Antibody Fv variants against the transcriptional activator HlyU

The surface this antibody Fv covers on HlyU, a transcriptional activator from Rhodobacterales, is a helical face together with an adjoining loop and a few strand residues. It is rich in charged side chains and glutamines, with hydrophobic patches between them.

Target sequence, possibly a single domain of the protein: MSWLGKFFGGGKSERGDSAPAEAASVEHKGHRITPTPQAEGKTYRLAARIERDGKVHTLIRADTFTDPQEASQAAIAKARQVIDEQGASLYG

Starting binder: VH: QVQLVQSGAEVKKPGASVKVSCKGSGYTLSLFTIHWVRQAPGQRLEWIGEILAVISETKYNQKFKGRVTLTVDISASTAYMELSSLRSEDTAVYYCARLLVTSSGADALDIWGQGTLVTVSS VL: DVVMTQSPLSLPVTPGEPASISCRSSQSLLDSYGQNYLNWYLQKPGQSPQLLIYGASNRASGVPDRFSGSGSGTDFTLKISRVEAEDVGVYYCMQGLGTPYTFGQGTKVEIK

Modelled complex:
Amino acid sequence: MSWLGKFFGGGKSERGDSAPAEAASVEHKGHRITPTPQAEGKTYRLAARIERDGKVHTLIRADTFTDPQEASQAAIAKARQVIDEQGASLYG
Amino acid sequence: QVQLVQSGAEVKKPGASVKVSCKGSGYTLSLFTIHWVRQAPGQRLEWIGEILAVISETKYNQKFKGRVTLTVDISASTAYMELSSLRSEDTAVYYCARLLVTSSGADALDIWGQGTLVTVSS
Amino acid sequence: DVVMTQSPLSLPVTPGEPASISCRSSQSLLDSYGQNYLNWYLQKPGQSPQLLIYGASNRASGVPDRFSGSGSGTDFTLKISRVEAEDVGVYYCMQGLGTPYTFGQGTKVEIK
């Protein structure tokens, strides 16, 4: 595997104002939280994917941010809260 | 049990500032968004702004632009609202409220403080 | 700003009878994921508001099942199947779709 060939500057990493597809995930009480802020023009909508044992919950809210890092941090905060409140019932 | 306890009533003159505190217990403040809402006598509820404690991210009603500042002290489990350049029409009961994140549907203000009366008179 | 319009503004009721409150928004509160950003609150005399209904139709914890919410988009309804004395107060709808978040005028429910 050529590790440097996987990080060439073309295409995937050079988008200016596009939302990041995913930010680094965190763990909370056995759930994996992956923030997925959604680009909407100059702002980012709060979103995250929450996973455990092959089950997935998609968290999306109307909240918007100009900084995608703040959108991701807010998504993690809301995801942690809903996990604390709902536990396994989060997945349906 | 979850509670939000606000500071006591205040009487202010026009042009002064007021800082209302909102102390939380029974929950981890850093995980929640705190909203501030006011109600002038006989009027509807009016949203002032919100702060997400963990990142100190704020959003304000532009009606109050430049006059309101929301802050948190996580170690004291306390949120604050400061309103400056007070006018008589700022006379109202000011509430803090915690945002409940739901698994579906809209998030909602599930726990409210008892309210703080701010009276602005000359 | 999204304008929230309630009707009626005053609702005298007889205990044991149903009550119905309408809330209309100036723009749709339904997002592309099927979520309605409409909440209902009750403010009893001398008290802080309390959450009744979130997401148009979901009862908050501890709210009696005589309260129900319905509607979508721009038109929403709160119903009380049998009004009780402790239900008096002012009912507000609130939109949470976009800042500034806005409330309706309130509907004052009182025993006649």

Binder residues carry H: or L: for the heavy or light chain, target residues have no prefix, and numbering is sequential along each chain. All structures and outcomes here are computed predictions, plausible but untested by experiment. Each mutant is built on and compared with the incumbent, the best design so far.

Mutant 1. If H:V101S is applied to the binder, predicted binding falls sharply. H:Val101, in CDR-H3, rests against Lys78, Gln81 and Val82 on the target's helix, and its backbone hydrogen-bonds to Gln81. With serine there is no reliable docked structure, probably because a small polar side chain cannot replace that nonpolar packing.

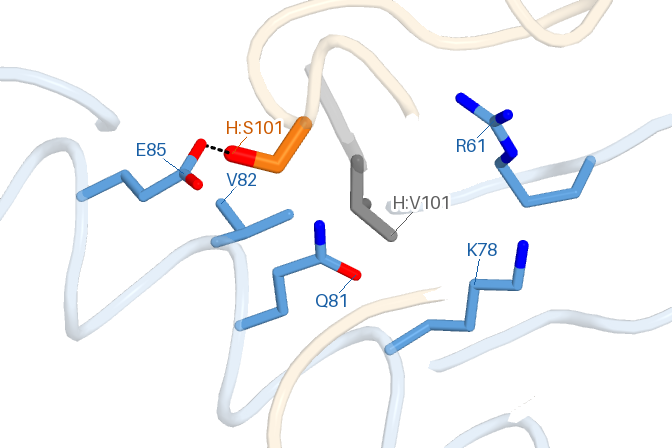
H:V101S near Lys78, Gln81 and Val82, with the old side chain gray, the new one orange and target residues blue. The close-ups each come from a single predicted structure, whose polar contacts are dashed; some don't hold up in repeat predictions, and the text doesn't count them.

Mutant 2. Incorporating L:Y33F and L:Y37R is expected to reduce affinity greatly. In the incumbent's CDR-L1, L:Tyr33 lies against Ile60, while L:Tyr37 covers Ala62 and hydrogen-bonds to its backbone. The mutant cannot be placed with confidence, and the effects of the two substitutions cannot be separated.

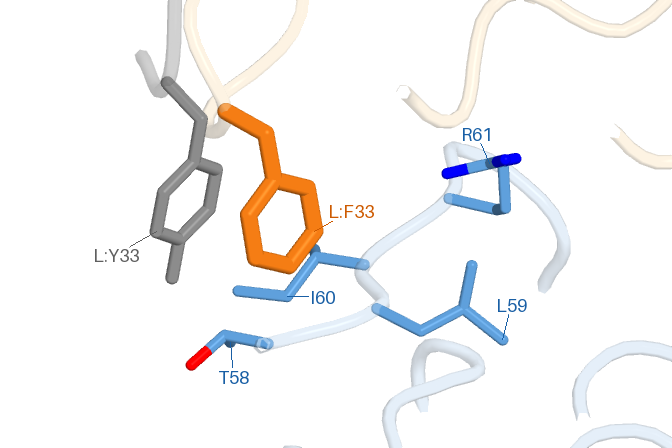
L:Y33F laid onto the incumbent's pose, beside Thr58, Leu59, Ile60 and Arg61.

Mutant 3. For H:L31R, modelled binding is about unchanged relative to the incumbent. This CDR-H1 position trades packing against Arg80 for a salt bridge to Asp84. The arginine also approaches the positive Lys29, and H:Ile55 loses contact with Glu70, so gains and costs may cancel. The starting design stays.

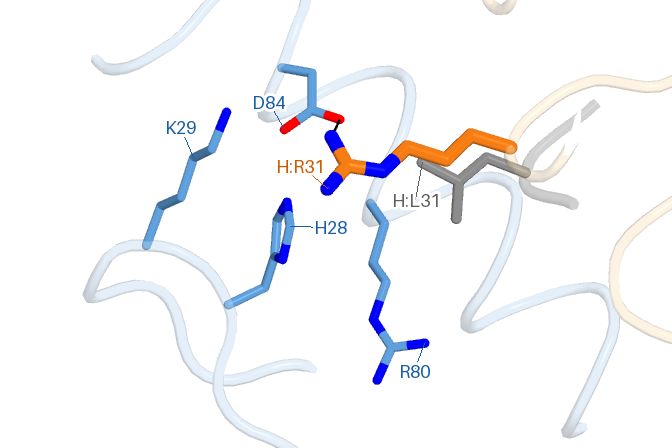
H:L31R with His28, Lys29, Arg80 and Asp84.

Mutant 4. With H:I55F and L:L97I, binding drops steeply, per the model. H:Ile55 in CDR-H2 sits against Glu70 and Gln73, whereas L:Leu97 in CDR-L3 only grazes Ala62. A phenyl ring might crowd the helix, but with paired substitutions and no dependable structure, neither can be singled out.

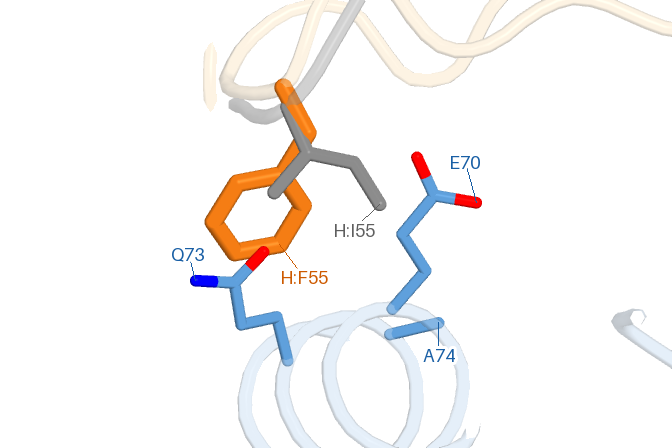
H:I55F laid onto the incumbent's pose, beside Glu70, Gln73 and Ala74.

Mutant 5. Predicted binding under H:V101Q is severely impaired. The valine's contacts with Lys78, Gln81 and Val82 give way to an uncertain placement. Glutamine is longer than serine and also fails, which suggests that extra reach cannot make up for a polar tip here.

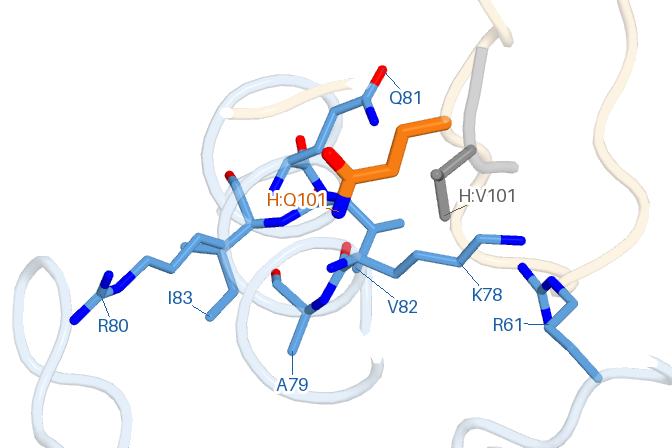
H:V101Q laid onto the incumbent's pose, near Lys78, Gln81 and Val82.

Mutant 6. If H:T102Q is applied, computed binding goes far down. H:Thr102 in CDR-H3 hydrogen-bonds to Arg61 through its backbone, and the mutant has no well-defined bound arrangement. Glutamine could in principle make the same bond, so the contacts do not explain the loss. Perhaps the branched threonine helps shape the loop.

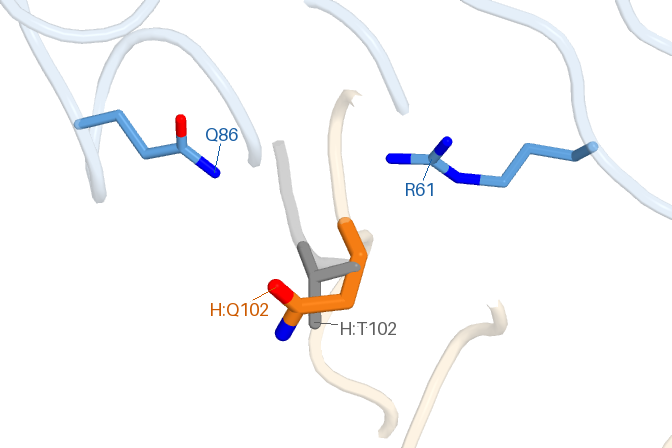
H:T102Q with Arg61 and Gln86.

Mutant 7. Incorporating H:E57Y is predicted to boost affinity. The CDR-H2 glutamate touches Phe65 but sits close to Glu70, another negative charge. Tyrosine packs against both, plausibly turning repulsion into useful contact. Nearby, H:Ile55 moves from Glu70 to Ala74, which H:Leu52 releases, and H:Leu31 exchanges its Arg80 contact for a backbone hydrogen bond to Gln81. This mutant becomes the incumbent.

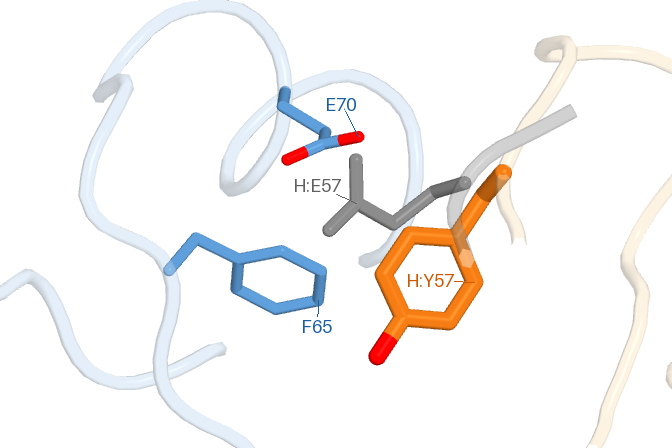
H:E57Y with Phe65 and Glu70.

Mutant 8. For H:V101H, modelled binding deteriorates badly relative to the new incumbent. Valine there still lies against Lys78 and Gln81, while histidine yields no trustworthy complex. Its flat, polar ring probably fits poorly against the aliphatic stems of those side chains.

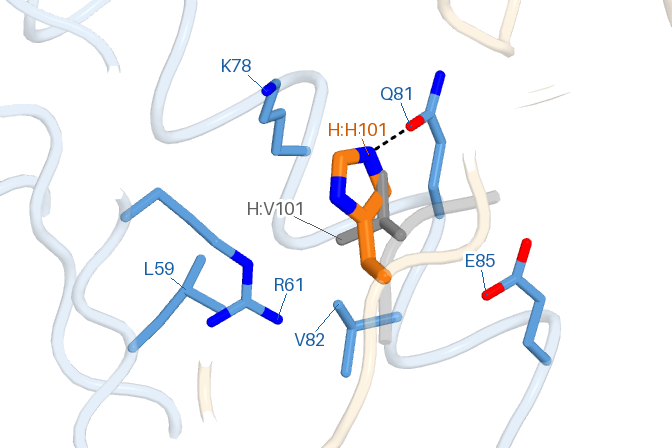
H:V101H near Arg61, Lys78, Gln81 and Val82.

Mutant 9. With H:L52V and H:V101Y, binding drops heavily, per the model. H:Leu52 only brushes Ala77 in the incumbent, whereas H:Val101 is seated on Lys78 and Gln81. The mutant's placement is unresolved. Earlier results cast suspicion on the tyrosine, though this pair does not isolate it.

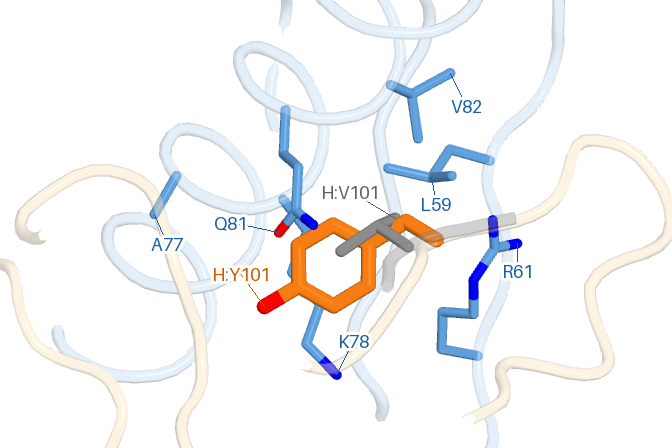
H:V101Y near Ala77, Lys78, Gln81 and Val82.

Mutant 10. Computed binding under H:V101D is greatly impaired. No convincing interface replaces the valine's packing on Lys78 and Gln81. Aspartate is close to valine in size and might seem a partner for the lysine, but burying its charge probably costs more than such pairing returns.

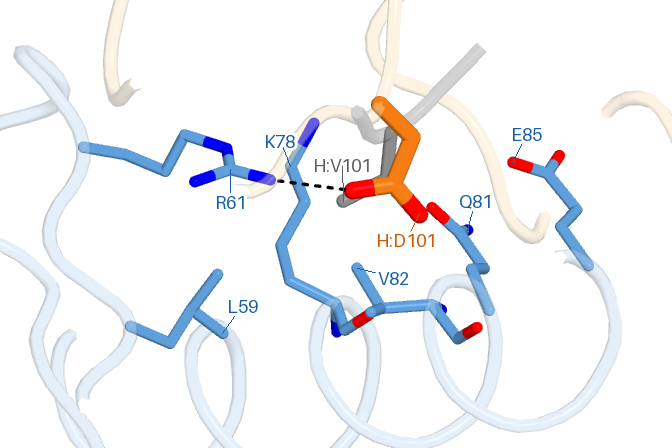
H:V101D near Arg61, Lys78, Gln81 and Glu85.

Mutant 11. If H:D107W is applied, binding is expected to fall a long way. H:Asp107 in CDR-H3 lies against Arg61 and forms salt bridges with both it and Lys78, linking the target's loop and helix. Tryptophan gives no reliable pose, and either the missing charge or the added bulk could be responsible.

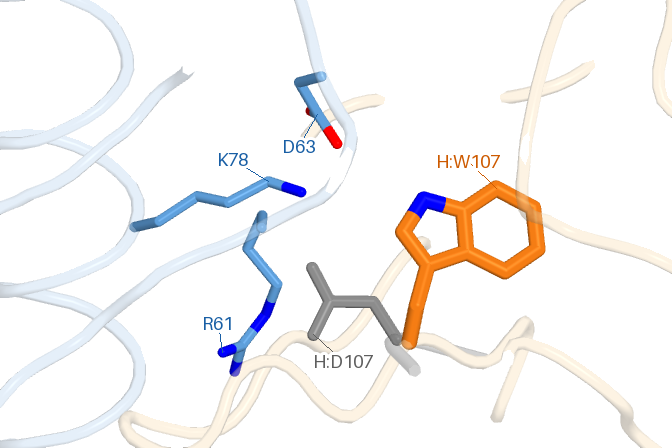
H:D107W laid onto the incumbent's pose, beside Arg61, Asp63 and Lys78.

Mutant 12. Incorporating L:Y33F and L:Y37G is predicted to reduce affinity sharply. The binder shifts: L:Phe33 meets His57, Val82 and Gln86 instead of Ile60, and L:Gly37 keeps none of the tyrosine's hold on Ala62. H:Leu52 and H:Ile55 settle on Ala77, but heavy-chain contacts with Glu70 and Gln73 go, as does the H:Leu31 bond to Gln81. The tyrosines together seem to set the binder's orientation, although their shares are unknown.

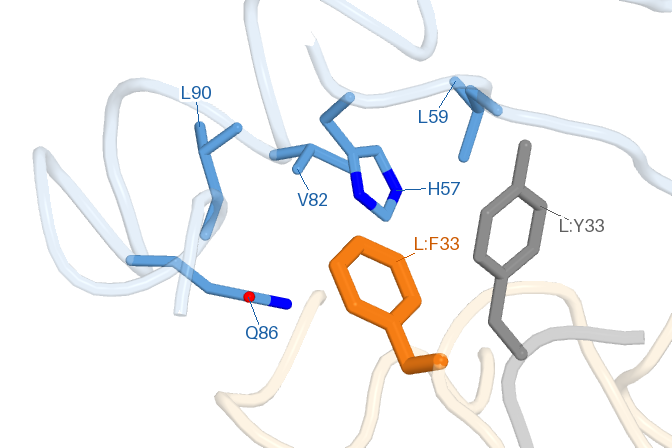
L:Y33F near His57, Val82 and Gln86, with the incumbent laid onto the mutant's pose.

Mutant 13. For H:S103I, modelled binding improves relative to the incumbent. The CDR-H3 serine hydrogen-bonds to Gln86 and, through its backbone, to His57. Isoleucine instead nestles against Gln86, Ser89 and Leu90. New backbone hydrogen bonds run from H:Leu99 to Gln81 and from H:Val101 to Gln81 and Gln86, while H:Leu31 lets go of Gln81 and H:Leu100 of Glu85. Nonpolar packing appears to seat the loop better, and the substitution is carried forward.

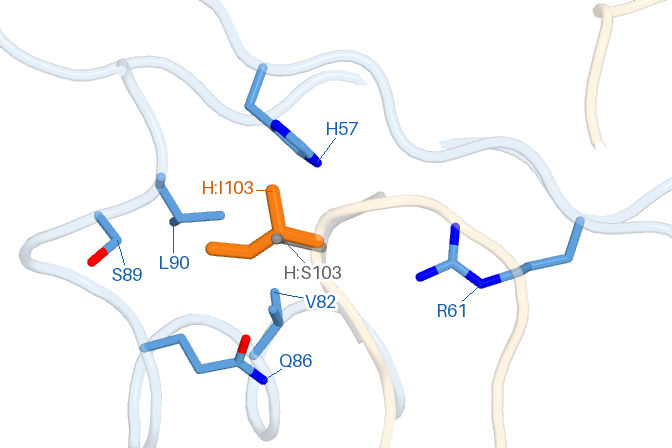
H:S103I with His57, Gln86, Ser89 and Leu90.

Mutant 14. With H:I103Y, binding drops, per the model. Tyrosine keeps Gln86 and Leu90 but touches His57 in place of Ser89. The backbone bonds gained with isoleucine disappear, the older H:Leu31 and H:Leu100 contacts return, and H:Asp107 approaches the like-charged Asp63. The larger ring probably nudges the loop off its seat.

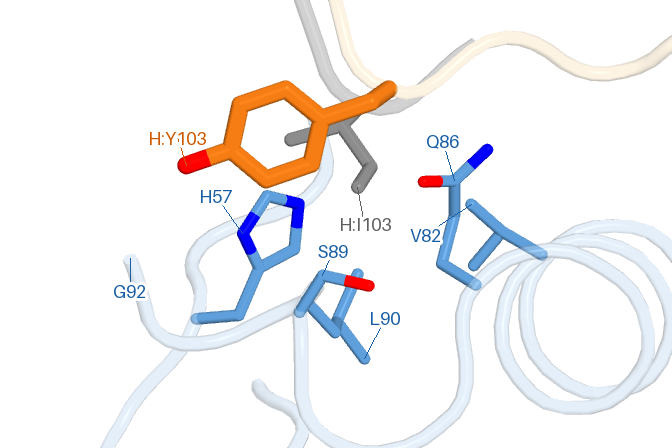
H:I103Y with His57, Gln86, Ser89 and Leu90.

Mutant 15. Predicted binding under H:I103R is impaired. Arginine keeps Leu90 and hydrogen-bonds to the Ser89 backbone, but no longer packs against Gln86. H:Val101 loses its backbone bonds and L:Tyr33 its contact with Arg45, though H:Leu100 regains Glu85. As with tyrosine, a longer side chain seems to find contacts at its neighbours' expense.

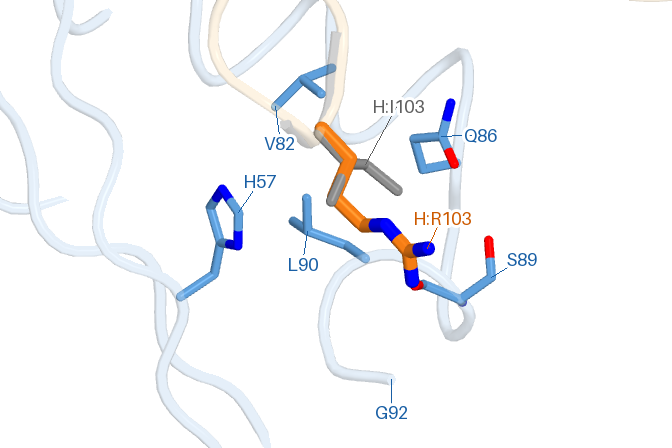
H:I103R with His57, Gln86, Ser89 and Leu90.

Mutant 16. If H:D107N is applied, computed binding falls steeply. Asparagine nearly matches aspartate in shape but cannot form the salt bridges to Arg61 and Lys78, and no credible complex emerges. Taken with the tryptophan result, this points to negative charge as what the site needs.

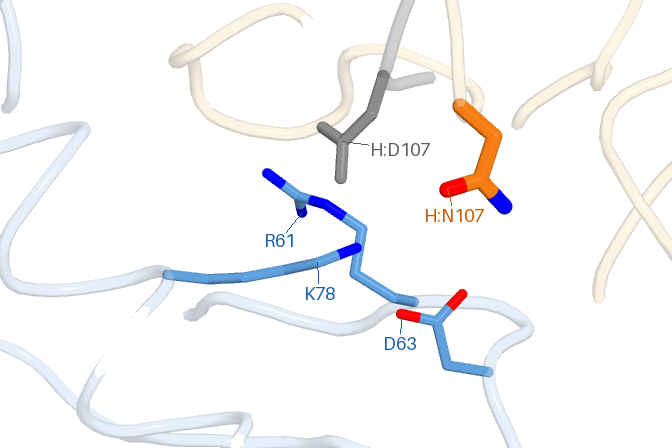
H:D107N laid onto the incumbent's pose, beside Arg61, Asp63 and Lys78.

Mutant 17. Incorporating H:V101Y alone is expected to reduce affinity greatly. Tyrosine still lies on Lys78 and Gln81, but a side-chain hydrogen bond to Gln81 replaces the backbone bonds to Gln81 and Gln86. Backbone bonds from H:Leu99 to Gln81 and H:Gly105 to Arg61 also go, and H:Ile103 leaves Ser89. Making room for the ring apparently loosens much of CDR-H3.

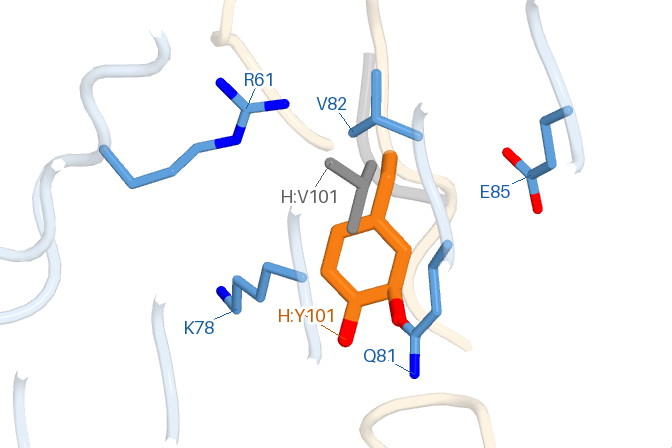
H:V101Y near Arg61, Lys78, Gln81 and Val82.

Mutant 18. For H:L31R with H:L52M, modelled binding improves relative to the incumbent. H:Leu31 has no consistent partner by now, whereas arginine forms a salt bridge to Asp84. H:Leu52 merely skims Ala77, whereas the longer, flexible methionine reaches Ala74 and Lys78. H:Val101 gives up its backbone bond to Gln81. The neutral result for H:L31R alone hints that methionine contributes, but that was on a different background, so the credit stays with the pair. Both are kept.

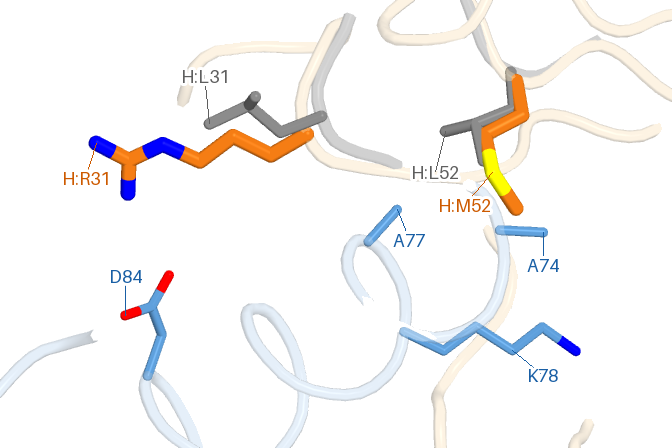
H:L52M and H:L31R with Ala74, Ala77, Lys78 and Asp84.

The best design overall is mutant 18, which carries H:L31R, H:L52M, H:E57Y and H:S103I with an unchanged light chain. Its interface is modelled with confidence, and it is predicted to bind far better than the start.

Final sequence: VH: QVQLVQSGAEVKKPGASVKVSCKGSGYTLSRFTIHWVRQAPGQRLEWIGEIMAVISYTKYNQKFKGRVTLTVDISASTAYMELSSLRSEDTAVYYCARLLVTISGADALDIWGQGTLVTVSS VL: DVVMTQSPLSLPVTPGEPASISCRSSQSLLDSYGQNYLNWYLQKPGQSPQLLIYGASNRASGVPDRFSGSGSGTDFTLKISRVEAEDVGVYYCMQGLGTPYTFGQGTKVEIK

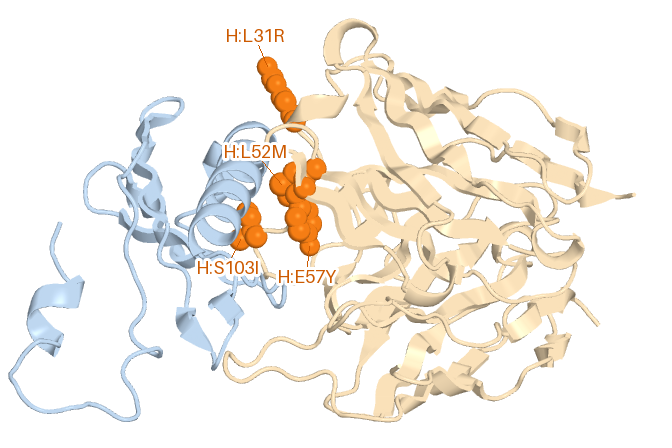
The whole final complex, with the target pale blue, the binder pale orange and side chains that differ from the start as orange spheres.

Against this target, the predictions favor a binder anchored by CDR-H3: a compact, nonpolar H:Val101 against Lys78, Gln81 and Val82, H:Thr102 with its backbone on Arg61, a branched aliphatic H:Ile103 by Leu90, and a negative H:Asp107 between Arg61 and Lys78. Around that core they favor a neutral aromatic H:Tyr57 across Phe65 and Glu70, the combination of H:Arg31 at Asp84 with H:Met52 on the helix, and L:Tyr33 and L:Tyr37 together over Ile60 and Ala62. They argue against polar, charged or bulky replacements for H:Val101, glutamine for H:Thr102, longer side chains for H:Ile103, neutralizing H:Asp107, placing an acid beside Glu70, and replacing both of those light-chain tyrosines at once.